# Substitutions in a helical minibinder against a DUF433 domain-containing protein

## The starting design

The starting design is an 83-residue minibinder that lays two helices and a loop against a DUF433 domain-containing protein from the Terrabacteria group. All structures and outcomes here are computed, and none comes from a binding experiment.

Target sequence: MLLEVAPEPVPLLTDADGVVRVGRSRVTLDTVVAAFRTGATAEEIAQQYPSVDLVEIYAVITYYLRHRSEVEEYLRARERMAAEVRADNEARFDPVGIRERLLARCNG

Starting binder: SEKEMEEKYKLYRKLNEIMYERISDFLDKNPFFSPEEIEKIYEKSAKIIYFAMLDNQHESPEEIEEIVAKKIDELLEKIKKSQ

Here is the predicted structure of the unmutated complex.
């Protein structure tokens, strides 16, 4: 009796906004990669994000390790898009000095 | 449209209020952070807001608010544990 090994798809789906998410969850590829790069185990990640199975976490980490340059390019593009959101909002909404208010608490 | 921009602005304002309230409460309970550490907490929290807005454009404002609150709480818990 032989084990038949079939390819299995990676549980990564791109949504209408171009965001890559894990399986049918709202957990992003960014989230899993960031956690992995800071030293979290797949088990720790699955505990923190219970909408994602441990098997899915391992599959995503494996995909990242095999496709580092492509995933890192994707993540850099998302950082640039987030910077554009920041610029758009700050052009229209002047934050009420939230940074300064928080720093003032340190001195008080 | 103007209506869409007003909704986006209202959401952005509310998300910043959520951020301030949660960080303020955290700093009250953990009073030994340096200004440099507080600035890092602020910048990481601001990044959470911008990614939440970018990633959830088709979700309700209330859902985005919940996402941001949860992610900021997770950030603050991680910071507390590294103390």
């Amino acid at each position: 009796m032989l084990l038949e090994v079939a390819p299995e798809p990676v549980p990564l789906l791109t949504d209408a906004d171009g965001v890559v998410r894990v399986g049918r969850s709202r957990v992003t590829l960014d989230t899993v990669v960031a956690a992995f790069r800071t030293g979290a185990t797949a088990e720790e990640i699955a505990q923190q994000y219970p909408s994602v199975d441990l098997v899915e976490i391992y599959a995503v980490i494996t995909y990242y390790l095999r496709h580092r340059s492509e995933v890192e390019e994707y993540l850099r593009a998302r950082e640039r898009m987030a910077a554009e959101v920041r610029a758009d909002n700050e052009a229209r909404f002047d934050p009420v000095g939230i940074r300064e208010r928080l720093l003032a608490r340190c001195n008080g | 449209s103007e209506k869409e921009m007003e909704e986006k602005y209202k959401l952005y304002r509310k998300l910043n209020e959520i951020m301030y309230e949660r960080i303020s409460d955290f700093l009250d309970k953990n009073p030994f952070f340096s200004p440099e550490e507080i600035e890092k907490i602020y910048e990481k929290s601001a990044k959470i807001i911008y990614f939440a807005m970018l990633d959830n454009q088709h979700e309700s404002p209330e859902e985005i608010e919940e996402i941001v609150a949860k992610k900021i709480d997770e950030l603050l818990e991680k910071i507390k544990k590294s103390q």

The binder's first helix runs along the target from Asn89 to Arg105. Its second helix reaches from target Cys106 back to Arg78, and the following loop meets target Asp17 and Arg26. Each variant is built on the incumbent, the best design so far, and compared with it. Substituted residues always belong to the binder.

## Histidine 58 to glutamine

His58, in the loop, hydrogen-bonds to target Asp17. With glutamine, predicted affinity is essentially unchanged, and the incumbent stays. Gln58 only grazes Asp17, suggesting that this hydrogen bond contributes little.

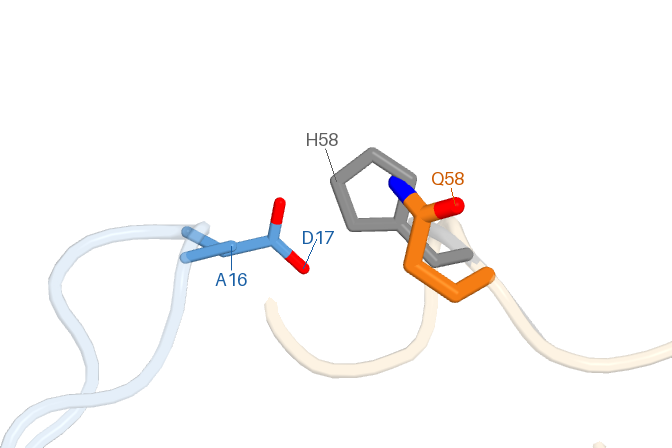
Histidine 58 to glutamine near target Ala16 and Asp17, with the old side chain gray, the new one orange and target residues blue. These views use one predicted model apiece and draw its polar contacts as dashes; the text counts only contacts that most of the models share.

## Aspartate 55 to glutamate

Asp55 ends the second helix, touching target Val19, making a backbone hydrogen bond with Arg21 and forming a salt bridge with Arg78. Glutamate is predicted to impair binding and is dropped. The variant has no reliable pose, but since the charge is preserved, the extra length may be what fits poorly.

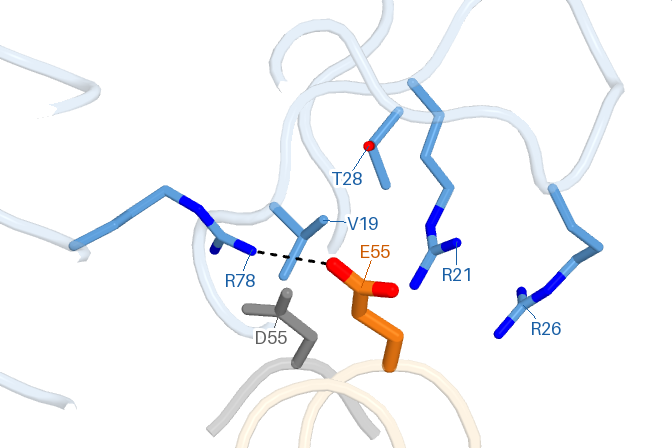
Aspartate 55 to glutamate, with target Val19, Arg21, Arg26, Thr28 and Arg78.

## Tyrosine 9 to methionine and phenylalanine 51 to leucine

Tyr9, in the first helix, rests on target Arg92 and Phe93, while Phe51, in the second, covers Arg78, Glu79 and Ala82. Computed binding goes down, and the pair is discarded. No dependable pose emerges. Both substitutions remove a flat aromatic surface, and either could be responsible.

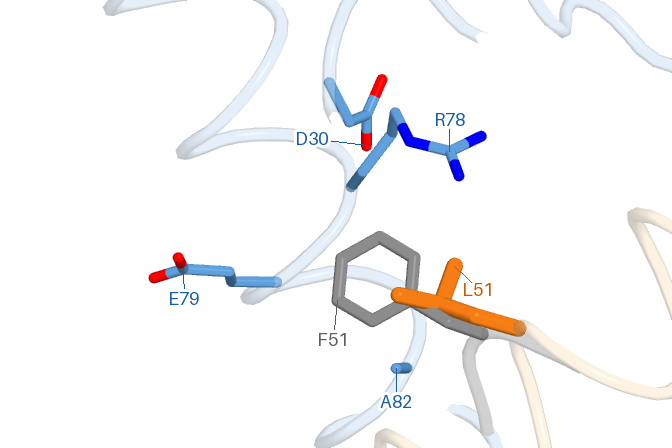
Phenylalanine 51 to leucine, with target Asp30, Arg78, Glu79 and Ala82.

## Tyrosine 12 to threonine and tyrosine 50 to tryptophan

Tyr12 lies against target Asn89 and Phe93. Tyr50, in the second helix, contacts Val85 and Arg86 and hydrogen-bonds to Glu90. Predicted affinity holds about level, so the incumbent stands. Thr12 retains only Asn89. Trp50 gives up the hydrogen bond but spreads across Ala82, Val85, Arg86 and Asn89, while binder Leu54 loses Val85. Gains and losses may cancel.

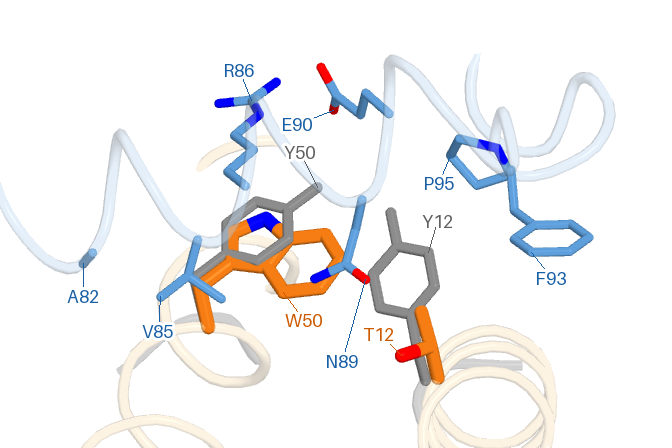
Tyrosine 12 to threonine and tyrosine 50 to tryptophan, with target Ala82, Val85, Arg86, Asn89, Glu90 and Phe93.

## Phenylalanine 51 to glutamate

This variant changes only Phe51, the ring over target Arg78, Glu79 and Ala82. It is expected to be a weaker binder and is set aside. Its placement is uncertain, but glutamate plausibly sacrifices nonpolar packing while bringing a negative charge near Glu79.

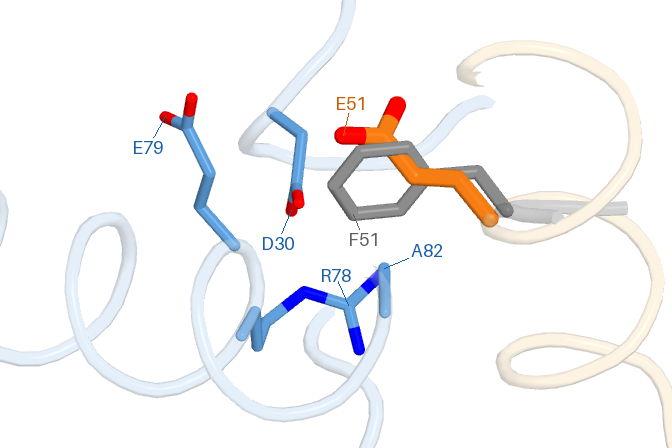
Phenylalanine 51 to glutamate, with target Asp30, Arg78, Glu79 and Ala82.

## Alanine 46 to lysine

Ala46, in the second helix, makes no consistent contact with the target. With lysine, predicted affinity is higher, and this variant becomes the incumbent. Lys46 forms a salt bridge with target Glu90, and binder Met53 gains contact with Val85. The long, positive side chain probably helps by reaching an acid that alanine cannot.

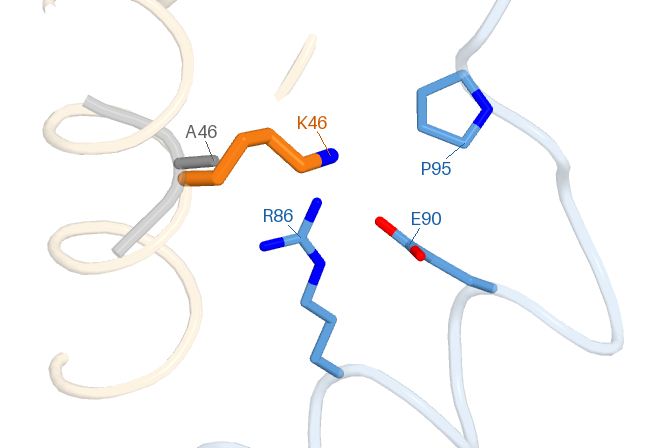
Alanine 46 to lysine, with target Arg86, Glu90 and Pro95.

## Glutamate 43 to tyrosine

Glu43, a turn away from Lys46, forms a salt bridge with target Arg86. Tyrosine lowers computed binding and is not kept. It only brushes Arg86 and Arg99; elsewhere, binder Met53 loses Val85 and Glu59 gains packing against Arg26. A neutral ring appears to be a poor replacement for the charge pair.

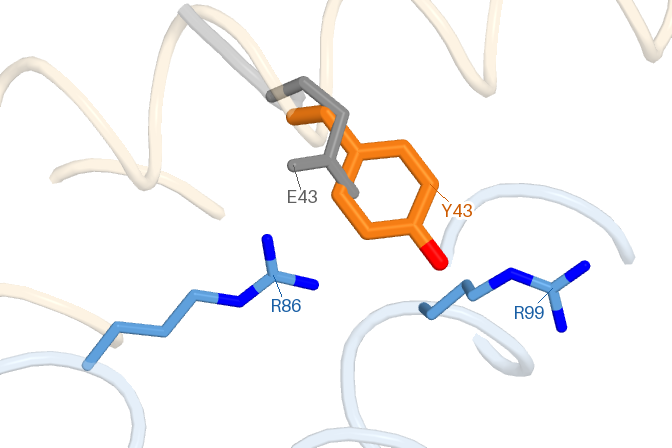
Glutamate 43 to tyrosine, with target Arg86 and Arg99.

## Leucine 27 to methionine and isoleucine 38 to valine

Leu27, in the first helix, touches target Arg105, and Ile38, in the second, sits against Leu102, Leu103 and Cys106. The pair makes little difference to predicted binding, and the incumbent remains. Met27 adds contact with Leu102, and Val38 keeps the partners of isoleucine. This patch seems to accept modest reshaping by nonpolar side chains.

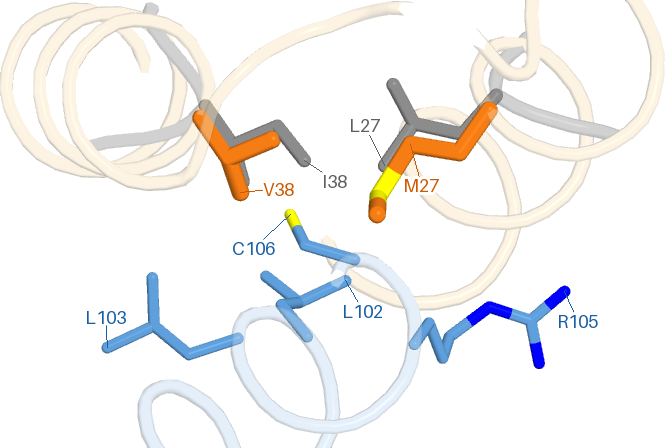
Leucine 27 to methionine and isoleucine 38 to valine, with target Leu102, Leu103, Arg105 and Cys106.

## Serine 24 to glycine

In the incumbent, Ser24 of the first helix only skims target Leu102 and Arg105. Computed binding is about the same with glycine, which is not adopted. Gly24 makes a backbone hydrogen bond with Arg105, an interaction that needs no side chain.

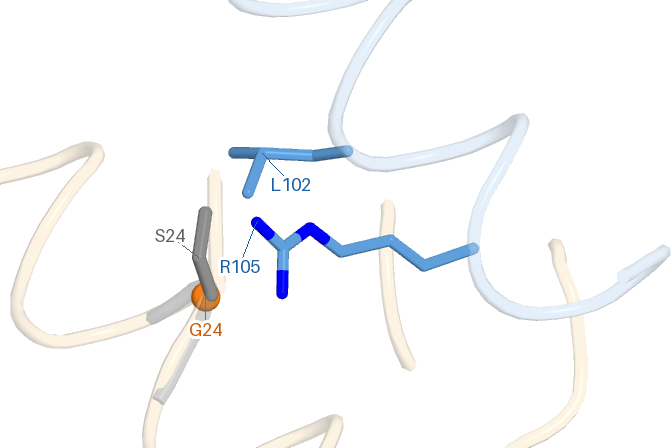
Serine 24 to glycine, with target Leu102 and Arg105.

## Glutamate 43 to alanine

Here Glu43, the partner of target Arg86, is cut back to a methyl group. Predicted affinity is lower, so glutamate stays. Ala43 has no lasting target contact, although binder Arg13 picks up Phe93. Since both a large and a small neutral residue fare worse, the lost salt bridge is the likely cause.

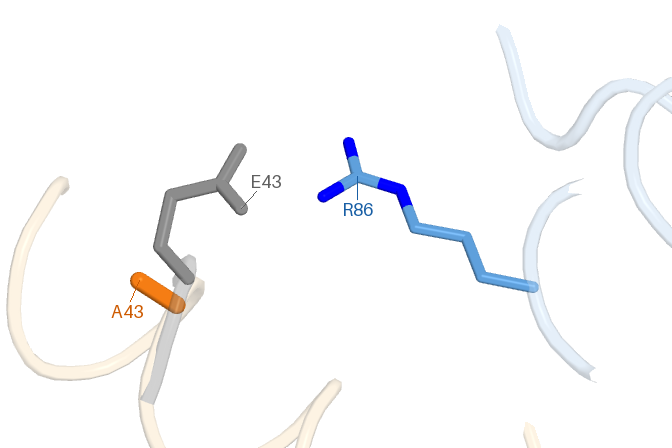
Glutamate 43 to alanine, with target Arg86.

## Arginine 13 to glutamate and asparagine 16 to aspartate

Both positions lie in the first helix, where Arg13 has no stable contact in the incumbent and Asn16 touches target Ile98. The pair is predicted to improve binding, and both substitutions carry forward.

Glu13 likewise has no regular partner, and Asp16 stays on Ile98. Elsewhere, binder Lys46 gains packing against Arg86, Tyr50 moves its hydrogen bond from Glu90 to Asn89, and Asp55 adds a backbone hydrogen bond with Arg26. Tyr12 loses Phe93, and Met53 loses Val85. These shifts offer no clear explanation. Added negative charge may suit the arginine-rich target surface, but neither substitution can be credited alone.

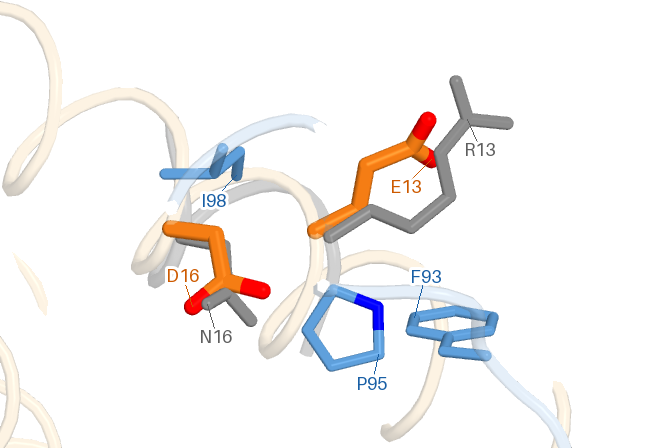
Arginine 13 to glutamate and asparagine 16 to aspartate, with target Phe93, Pro95 and Ile98.

## Methionine 19 to leucine

Met19, in the first helix, makes only glancing contact with target Ile98. Leucine leaves predicted affinity much as it was and is not retained. It touches Ile98 and Leu102 just as lightly, consistent with a peripheral position.

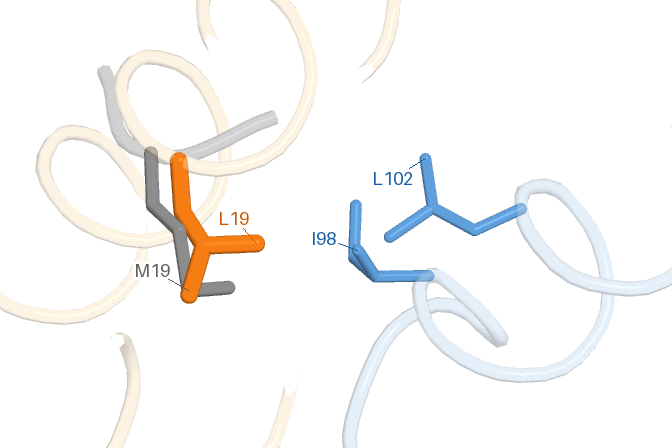
Methionine 19 to leucine, with target Ile98 and Leu102.

## Tyrosine 20 to glycine

Neighbouring Tyr20 lies across target Ile98, Arg101 and Leu102. Computed binding falls with glycine, and the incumbent is kept. Gly20 hardly reaches Ile98 and Leu102, and binder Tyr42 also loses Leu102. Removing the ring probably uncovers this nonpolar patch, and glycine may loosen the helix.

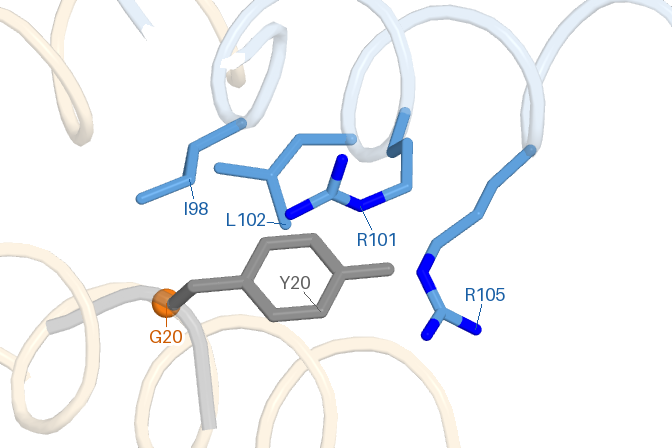
Tyrosine 20 to glycine, with target Ile98, Arg101, Leu102 and Arg105.

## Tyrosine 42 to glycine and aspartate 55 to asparagine

Tyr42, in the second helix, rests against target Arg99 and Leu102. Asp55 pairs with Arg78 and makes backbone hydrogen bonds with Arg21 and Arg26. Predicted affinity is far lower, and the variant is discarded.

Gly42 merely grazes Ile98. Asn55 keeps the Arg21 bond, loses the Arg26 bond and meets Arg78 through a hydrogen bond in place of the salt bridge. Other contacts rearrange: binder Asp16 trades Ile98 for a salt bridge with Arg101, for example, and Pro35 leaves Cys106. Lost packing and lost charge could both contribute.

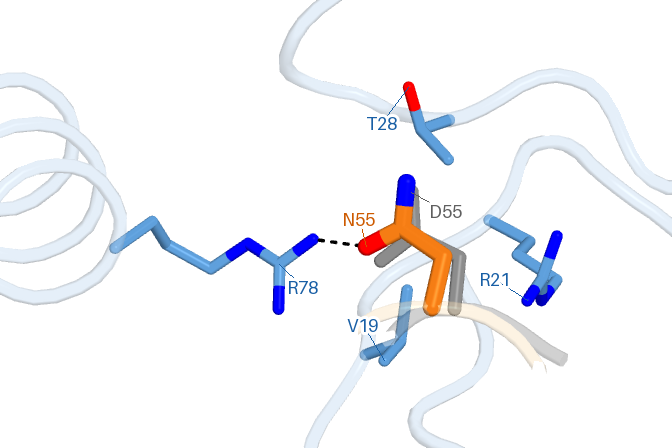
Aspartate 55 to asparagine, with target Val19, Arg21, Thr28 and Arg78.

## Tyrosine 42 to lysine and glutamine 57 to lysine

Tyr42 covers target Arg99 and Leu102, and Gln57, in the loop, touches Asp17. This variant is expected to be a much weaker binder and goes no further. It cannot be placed reliably. Lys42 would remove the ring and put a positive charge near Arg99, though Lys57 may share responsibility.

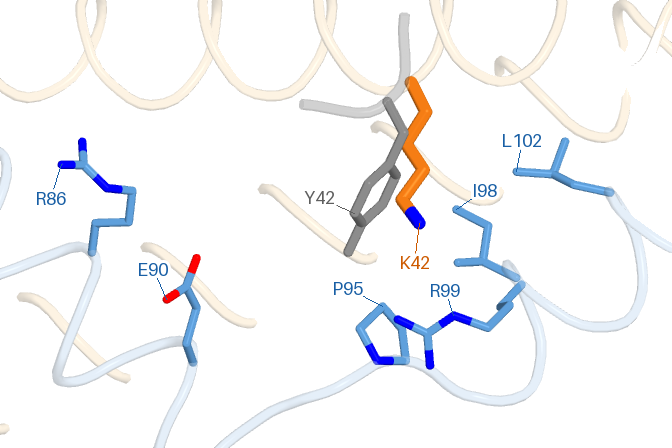
Tyrosine 42 to lysine, with target Arg86, Glu90, Ile98, Arg99 and Leu102.

## Isoleucine 38 to lysine and tyrosine 42 to glutamine

Ile38 and Tyr42 both contact target Leu102, with Ile38 extending to Leu103 and Cys106 and Tyr42 to Arg99. Computed binding drops sharply, leaving the incumbent in place. The pose is again unresolved, but polar side chains probably suit these leucines poorly. Every variant lacking Tyr42 shows a large predicted loss, which implicates the ring, although each carries a second substitution.

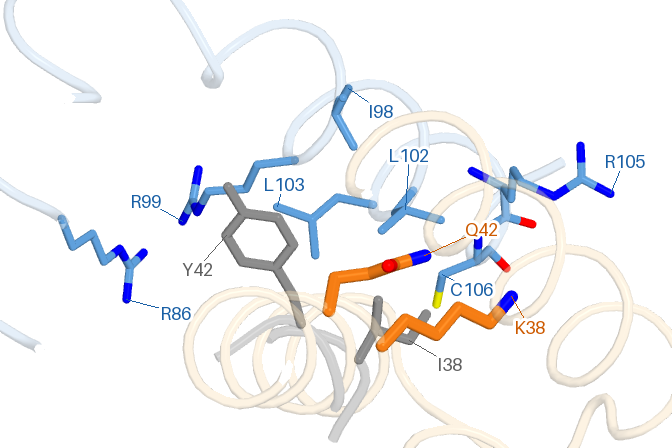
Isoleucine 38 to lysine and tyrosine 42 to glutamine, overlaid on the earlier design's pose, with target Ile98, Arg99, Leu102, Leu103 and Cys106.

## Proline 35 to lysine

Pro35, at the start of the second helix, touches target Cys106. Predicted binding scarcely moves with lysine, so proline remains. Lys35 keeps that contact, while binder Glu39 loses its packing against Arg99. This edge of the interface appears not to require proline.

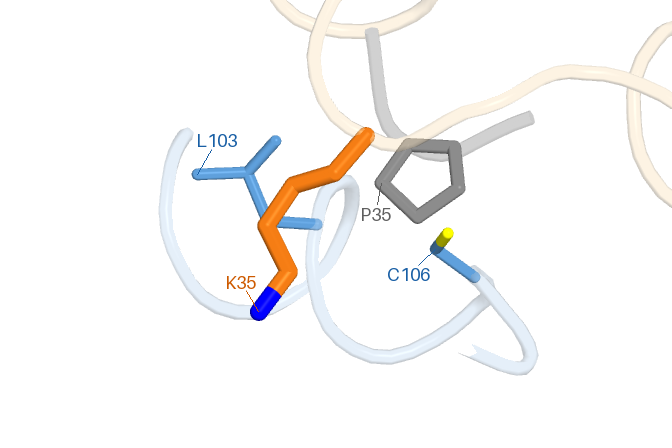
Proline 35 to lysine, with target Leu103 and Cys106.

## Tyrosine 50 to serine

In the incumbent, Tyr50 lies against target Val85, Arg86 and Asn89 and hydrogen-bonds to Asn89. Computed binding goes up with serine, making this variant the incumbent.

Ser50 sits on Ala82 and Val85. Binder Tyr9 gains a hydrogen bond to Asp88 and loses Phe93, Tyr12 regains Phe93, Met53 meets Asn89, and Asp55 loses its backbone bond with Arg26. The small side chain may let the helices settle differently. Bulk is not clearly prohibited, however, since the earlier tryptophan variant, which also changed position 12, was neutral.

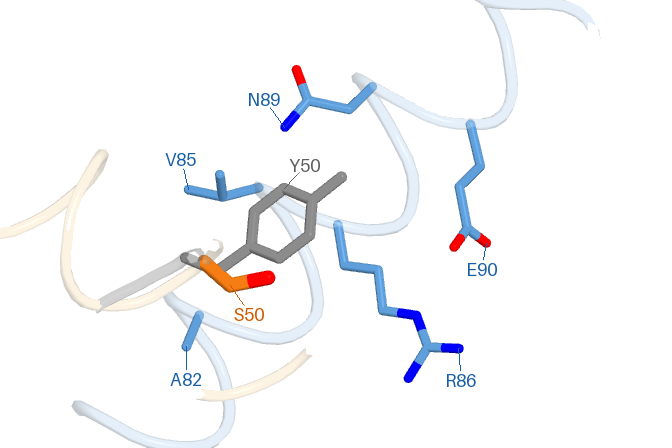
Tyrosine 50 to serine, with target Ala82, Val85, Arg86, Asn89 and Glu90.

## Serine 24 to glycine alongside Ser50

In this incumbent, Ser24 hydrogen-bonds to target Arg105. Glycine again has no appreciable effect on predicted affinity and is not carried forward. Gly24 bonds to Arg105 through its backbone, and binder Tyr20 gains a hydrogen bond to the same arginine, possibly compensating for the missing hydroxyl.

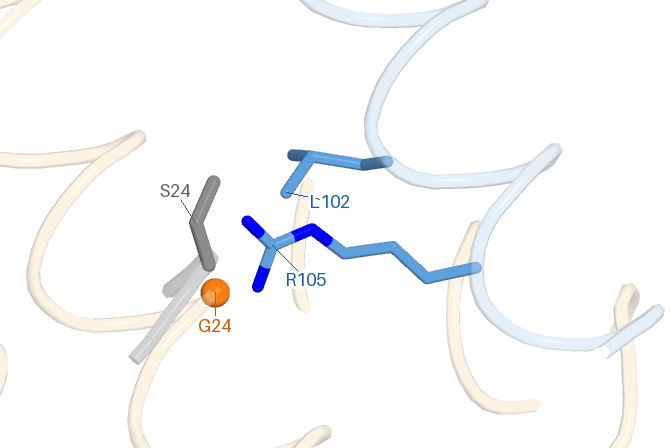
Serine 24 to glycine, with target Leu102 and Arg105.

## The best design and what the target favors

The best design carries arginine 13 to glutamate, asparagine 16 to aspartate, alanine 46 to lysine and tyrosine 50 to serine. Its predicted affinity is far higher than that of the starting design, and its interface is modelled with confidence.

Final binder: SEKEMEEKYKLYEKLDEIMYERISDFLDKNPFFSPEEIEKIYEKSKKIISFAMLDNQHESPEEIEEIVAKKIDELLEKIKKSQ

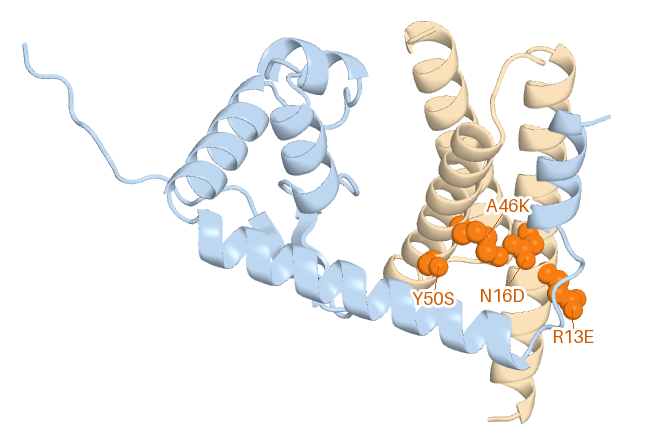
The final complex, with the target pale blue, the binder pale orange and side chains that differ from the start as orange spheres.

The predictions favor large nonpolar or aromatic side chains over the target's Ile98, Arg99, Leu102 and Leu103, supplied by binder Tyr20, Ile38 and Tyr42. They also favor the ring of Phe51 over target Arg78, Glu79 and Ala82. The evidence is direct for positions 20 and 51, but rests on paired substitutions for 38 and 42.

Around this packing, the predictions favor complementary charges: binder Glu43 for target Arg86, Lys46 for Glu90, and the short acid Asp55 for Arg78. Acids at binder positions 13 and 16 are favored as a pair, and serine is preferred to tyrosine at 50. Positions 19, 24, 35 and 58 tolerate the replacements tried. The changes to avoid, on these predictions, are stripping the rings at 20, 42 and 51, placing polar or positive residues against the leucine patch, neutralizing Glu43 and lengthening Asp55.